Target, a HIT domain-containing protein from Bacteroidota: MACPFCDKRVQDGFLSSENFVAIYNIAPVLPGHSLIIPKKHVESLFDFTDAEVAEFMVLGRKVAFLLTKALNTDAFDWAIQEKEAAGQSVPHVHMHVVPRKVGDLPNPGDWYQELEKSEVHIDSANRKKLNPEEMNSIVTMLRKKAAELNL

Starting binder: SALKLLQQLLEMIIALSEDLLEGSDDEEEAKEFRDMLKKYRKKLKKTKVAVKKEEAAQAAANQ

In silico complex, binder last:
């Protein structure tokens, strides 16, 4: 099966580093829900070098900064689900970054349940996906915000 | 719900477009954001109507 995160069109994101790219989630659980992925097909964090782990986390922090500024908030969650038992549905490393606002969900921790539902339904016909025009608009604006912030 | 999430996403798009428009010195860039605002404000209006209908239906289903 072809890996969707290896598709170059999917990797046309809003912020990047040498080995990683930040993309907007086509089926976000909350506004701003983004993913950071390696450009190469890597299935486990344990296959990154120490330098790649550092690069991954630095890009993650830049993305979190961008998203919190873009959404006028100072809070976010992030998570890496390593392997299927932790909830990973696509076997390609991805870090979720989700900006948070007071009252966005009934309880602060509810975002993780929404994330698990989203991962289970990634290929479901019932899963709400952004259309291409909405995706392009979001990506364009995030690129411009990143440029504005000198990221 | 999926409609409520769409409403929130459209509100995000509109708010970010307004922010970027306010900070723009470039007329082509400003026009891009104004076009986005016109389009997504129209879609948000329709989405809010659909959300209200969904909420009324949910309220009727709950006792």
């Amino acid at each position: 099966m072809a890996c969707p995160f290896c598709d170059k069109r999917v990797q046309d994101g809003f912020l990047s580093s040498e080995n990683f790219v930040a993309i907007y989630n086509i089926a976000p659980v909350l506004p701003g829900h983004s993913l950071i992925i390696p450009k190469k097909h890597v299935e486990s964090l344990f296959d990154f070098t120490d330098a790649e782990v550092a690069e991954f986390m630095v890009l993650g922090r830049k993305v979190a900064f961008l998203l919190t500024k873009a959404l006028n908030t100072d809070a976010f969650d992030w998570a890496i689900q390593e392997k299927e038992a932790a909830g990973q549905s696509v076997p390609h490393v991805h870090m979720h970054v989700v900006p948070r606002k007071v009252g966005d969900l009934p309880n602060p921790g509810d975002w993780y349940q929404e994330l698990e539902k989203s991962e289970v339904h990634i290929d479901s016909a019932n899963r709400k996906k952004l259309n291409p025009e909405e995706m392009n608009s979001i990506v364009t604006m995030l690129r411009k915000k990143a440029a504005e912030l000198n990221l | 719900s999926a409609l409520k999430l769409l409403q929130q996403l459209l509100e995000m798009i509109i708010a970010l477009s307004e922010d970027l428009l306010e900070g723009s010195d470039d007329e082509e860039e400003a026009k891009e954001f104004r076009d986005m605002l016109k389009k997504y404000r129209k879609k948000l209006k329709k989405t809010k109507v659909a959300v209200k209908k969904e909420e009324a239906a949910q309220a009727a289903a709950n006792q």

Every structure and binding verdict here is a prediction from a modeled interface, not a measurement.

Q: Is L9M+F33L+M36F good or bad for the starting design's predicted binding?

A: Bad, so the start remains the parent sequence, the best design so far. In it, binder Leu9 rests against target Pro28 and Pro31, Phe33 against target Lys144, and Met36 against target Ser137 and Met141. The variant has no reliable placement. All three side chains stay hydrophobic, which suggests that shape matters too.

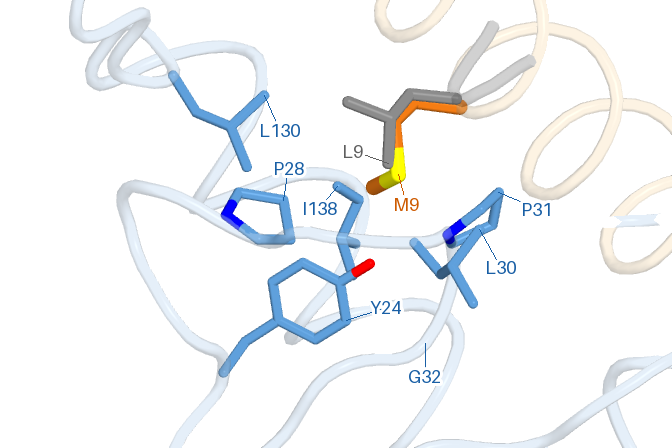
L9M beside target Pro28 and Pro31, with the old side chain gray, the new one orange and target residues blue. Dashes in these pictures mark polar contacts in a single prediction; only those that persist from model to model count as bonds in the text.

Q: Does L9I+L16R+K43R make a better, worse or equivalent binder?

A: A far worse one, as modeled. Ile9 and Arg43 keep their positions' chemistry, but Arg16 puts a charge where leucine meets target Ala70 and Met141. That mismatch is a plausible cause, though the new contacts are too uncertain to read.

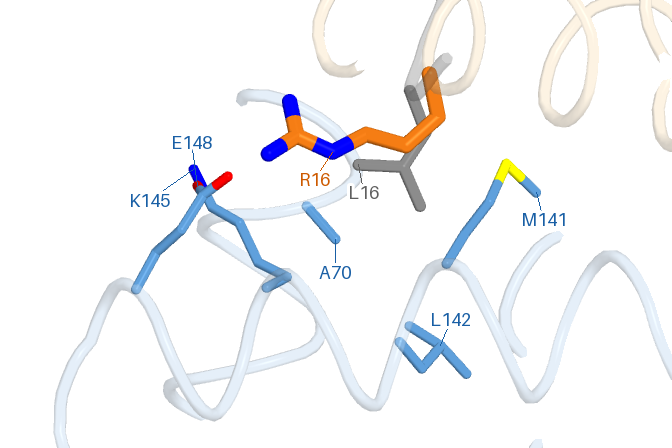
L16R near target Ala70, Met141 and Lys145.

Q: Plainly, does M12F+K39I+Y40H help or harm binding?

A: It harms predicted binding. Binder Phe12 keeps methionine's contacts with target Pro31, Leu71 and Ile138 and adds Ala70. However, Ile39 loses a salt bridge to target Glu133, and His40 loses the hydrogen bond to that residue's backbone while keeping one to target Ser137. No single edit can be blamed.

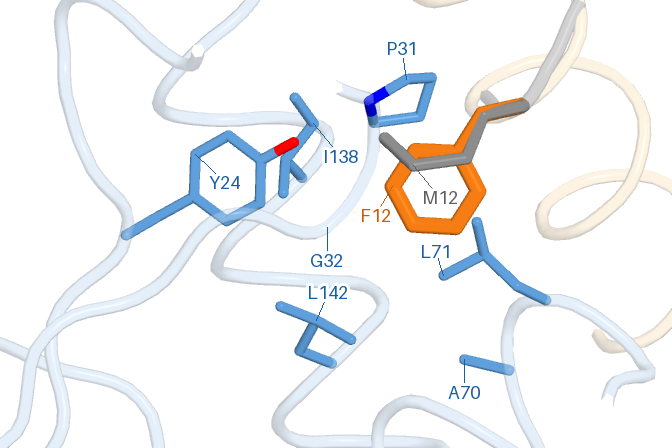
M12F among target Pro31, Ala70, Leu71 and Ile138.

Q: Good or bad for binding: L16F+D19E?

A: Very bad, by prediction, and no trustworthy complex emerges. Binder Asp19 forms a salt bridge with target Lys145, and glutamate keeps the charge that requires. The rigid ring replacing Leu16 seems the likelier problem, since it may fit poorly by target Ala70 and Met141.

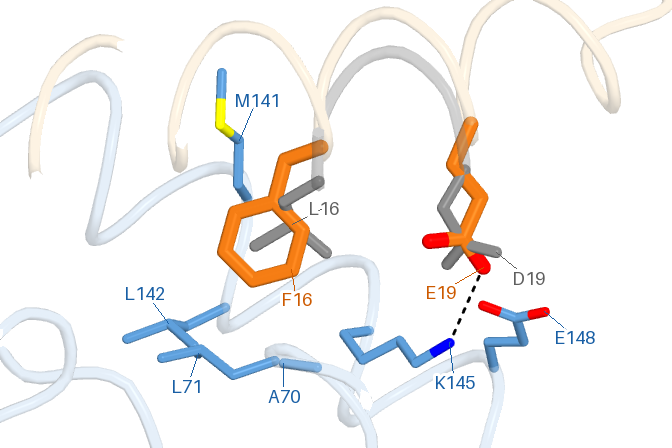
L16F+D19E with target Ala70, Met141, Lys145 and Glu148.

Q: How does L20A+K39Y compare: better, worse or equivalent?

A: Better in predicted binding, and both edits join the parent sequence. Binder Leu20 lies against target Met141, Lys144 and Lys145, whereas Ala20 meets only Lys144. Tyr39 gives up the salt bridge to target Glu133 and merely grazes it. Elsewhere, binder Met12 gains target Tyr24, while Ala2 and Leu5 lose target Lys128 and Leu30, respectively. These contacts do not readily explain the gain, though a smaller residue at 20 may let the helix settle differently.

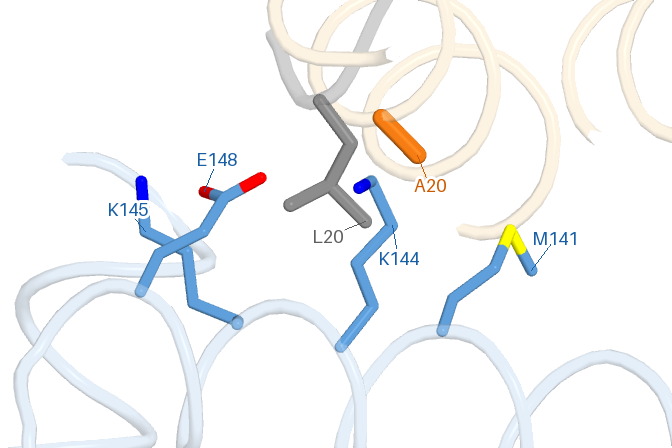
L20A facing target Met141, Lys144 and Lys145.

Q: Does S17D+F33V help or harm the binder?

A: It harms predicted binding severely, leaving the binder's position unsettled. Binder Phe33 covers target Met141 and Lys144, which valine may be too short to reach. Ser17 only brushes that methionine, and aspartate would bring a charge beside its nonpolar side chain.

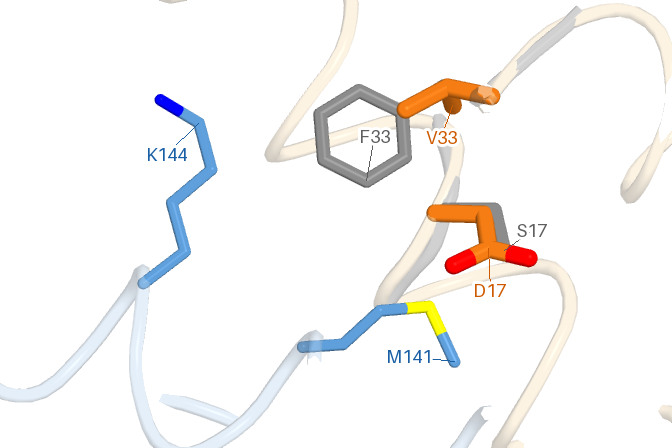
S17D+F33V, laid onto the parent sequence's pose, near target Met141 and Lys144.

Q: Is L6K+L16H good or bad for binding?

A: The prediction is very bad, with no dependable bound structure. Binder Leu6 hardly reaches target Glu134, whereas Leu16 sits against target Ala70 and Met141. A polar histidine ring probably suits that greasy patch poorly, although Lys6 may contribute.

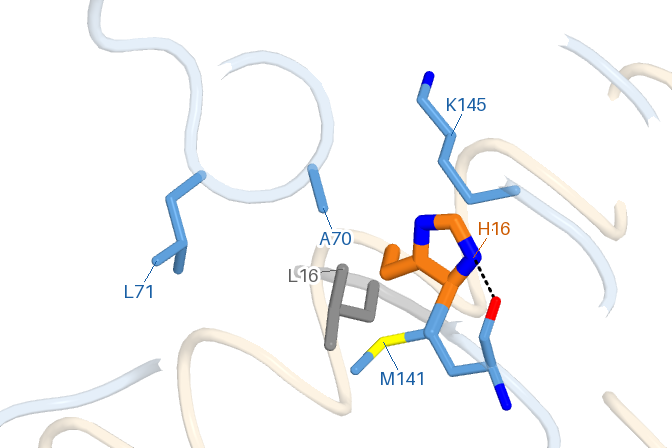
L16H beside target Ala70, Leu71 and Met141.

Q: Better binder, worse binder or equivalent: Q8L+G23H?

A: A much worse binder, as computed. Leu8 touches target Pro31 just as Gln8 does. Binder Gly23 has no lasting contact, and His23 only skims target Lys144 and Glu148. The contacts do not explain so large a loss.

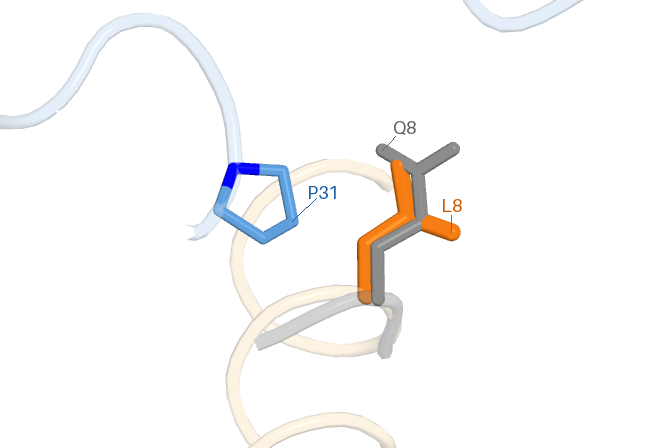
Q8L next to target Pro31.

Q: Does binding gain or suffer from L5I+Q8D+E29K?

A: It is predicted to suffer greatly, and the variant cannot be placed with certainty. Binder Glu29 forms a salt bridge with target Lys144, so lysine could turn attraction into repulsion. Leu5 and Gln8 touch target Val29 and Pro31, respectively, and both their replacements generally favor helices less.

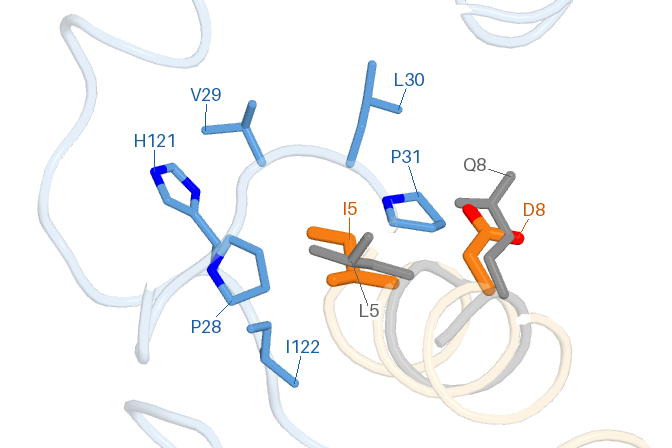
L5I+Q8D, overlaid on the parent sequence's pose, near target Val29, Leu30 and Pro31.

Q: Good or bad for binding: L5I+Y40I?

A: Very bad in the model, which finds no convincing arrangement. Binder Tyr40 hydrogen-bonds to target Ser137 and the backbone of Glu133, and isoleucine removes both its ring and its hydroxyl. The trial cannot separate those losses from the change of shape at binder position 5, beside target Val29.

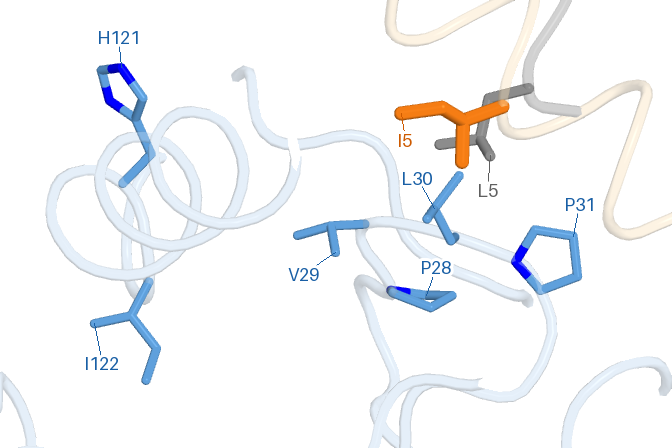
L5I by target Pro28, Val29, Leu30 and Pro31.

Q: Is the binder better, worse or equivalent with L6I+L9N+E29I?

A: Far worse, by prediction, with its contacts left uncertain. Asn9 puts a polar amide where leucine meets the nonpolar rings of target Pro28 and Pro31, and Ile29 cannot form the salt bridge to target Lys144. Either may matter more than the conservative edit at binder position 6.

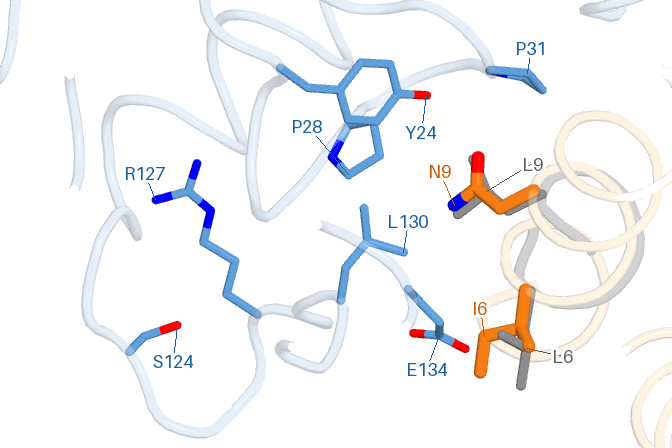
L6I+L9N with target Pro28, Pro31, Leu130 and Glu134.

Q: Put simply, does L5N+Q8V+A20E help or harm?

A: It does great harm to expected binding, and no clear docking emerges. Asn5 replaces a hydrophobic partner of target Val29, Val8 brings a helix-disfavoring branch beside target Pro31, and Glu20 adds bulk by target Lys144. Any attraction to that lysine is apparently not enough to compensate.

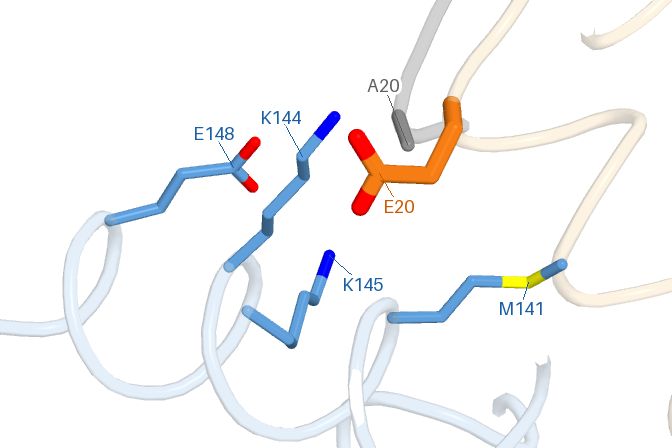
A20E near target Lys144, Lys145 and Glu148.

Q: Is L9I+M36I+Y40F good or bad for binding?

A: Good, as predicted, and all three edits enter the parent sequence. Binder Ile9 keeps target Pro28 and Pro31 and adds Leu130. Position 36 shifts from target Ser137 to Met141, a more natural partner for a hydrophobic residue. Phe40 loses tyrosine's hydrogen bonds but lies along target Glu133, Glu134 and Ser137. Binder Leu5, Ile13 and Ser17 also pick up target Leu30, Glu134 and Met141, respectively. Broader packing seems to outweigh the lost bonds, though the credit belongs to the set, since L9I also appears in an earlier losing trial.

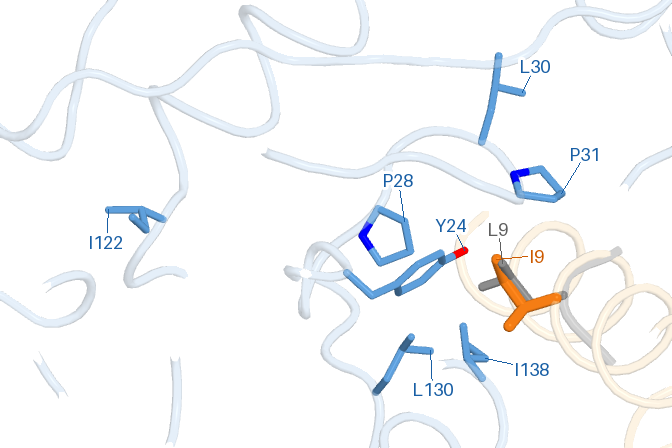
L9I among target Pro28, Pro31 and Leu130.

Q: Does L10A+L16F+I36V give a better, worse or equivalent binder?

A: A worse one, as modeled. Phe16 keeps target Met141 but trades Ala70 for Lys144 and Lys145. Val36 loses target Met141 and scarcely reaches Ser137, while Ala10 drops a faint contact with target Glu134. Binder Leu5 and Met12 gain contacts, but Met12, Ile13 and Ser17 lose others, suggesting a less favorable seating.

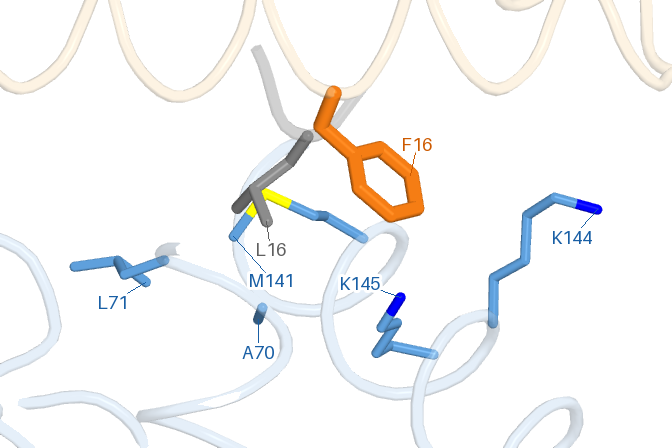
L16F with target Ala70, Met141, Lys144 and Lys145.

Q: Does L16M+K52A help or harm binding?

A: Neither, really: predicted binding is about the same, and the parent sequence stays. Met16 keeps target Met141 and exchanges Ala70 for Ile138 and Leu142, while binder Tyr39 gains target Glu133. Binder position 52 has no persistent contact either way. A flexible nonpolar chain appears acceptable at 16.

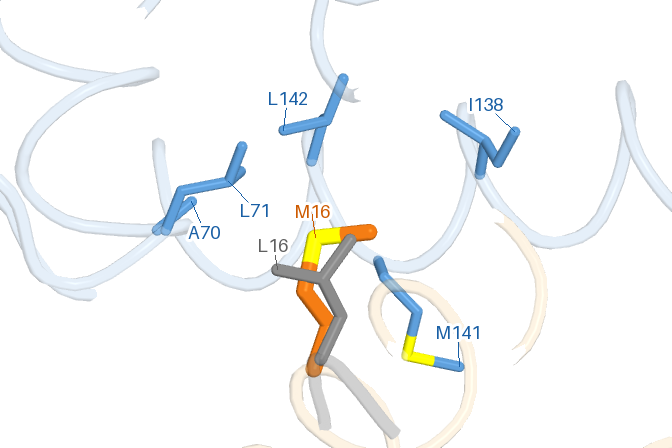
L16M beside target Ile138, Met141 and Leu142.

Q: Good or bad for binding: I9Q+I36L+F40Y?

A: Very bad, by computation, with no credible bound position. Gln9 brings a polar group to target Pro28, Pro31 and Leu130, echoing the asparagine trial. That seems the likeliest cause, since binder Leu36 stays hydrophobic and Tyr40 is accommodated in earlier designs.

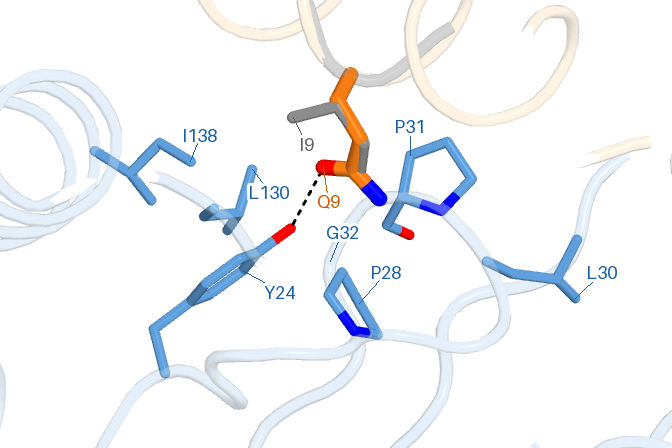
I9Q near target Pro28, Pro31 and Leu130.

Q: Better, worse or equivalent: L10P+A20L+K43H?

A: Far worse in predicted binding. Leu20 regains target Met141 and Lys145, but binder Ser17 and Phe33 lose that methionine and Met12 loses target Tyr24, despite gains at binder positions 5, 9 and 13. His43 forfeits the salt bridge to target Glu134, and Pro10 may distort the binder's first helix. Any of the three edits could contribute.

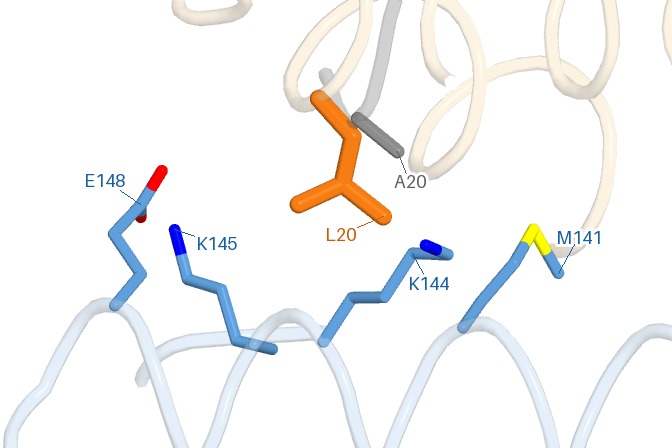
A20L facing target Met141, Lys144 and Lys145.

The best design overall carries L9I+L20A+M36I+K39Y+Y40F and is predicted to bind far better than the start: SALKLLQQILEMIIALSEDALEGSDDEEEAKEFRDILKYFRKKLKKTKVAVKKEEAAQAAANQ

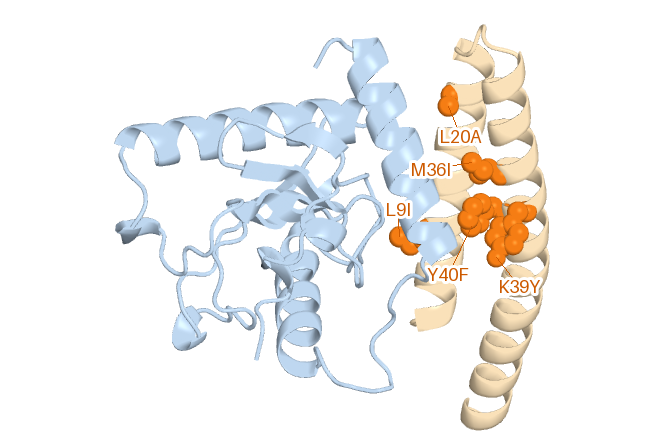
The final complex, with the target pale blue, the binder pale orange and side chains that differ from the start as orange spheres.

Q: What does this target want from a binder?

A: The predictions favor a hydrophobic face spread over two helices. On the binder's first helix, Leu5 and Ile9 meet the target loop from Pro28 to Pro31, Met12 and Ile13 cover target Ile138, and leucine or methionine at 16 meets target Met141, with a small alanine at 20. On the second, Phe33 and Ile36 also contact Met141, and Phe40 lies over target Ser137 without needing a hydroxyl. Salt bridges join binder Asp19, Glu29 and Lys43 to target Lys145, Lys144 and Glu134, respectively, while the one from binder position 39 appears dispensable.

The predictions disfavor designs with polar residues at 9, a charge or ring at 16, smaller residues at 33, proline in the first helix, or broken salt bridges at 29 and 43. Because every trial combines edits, these preferences for single positions remain inferences.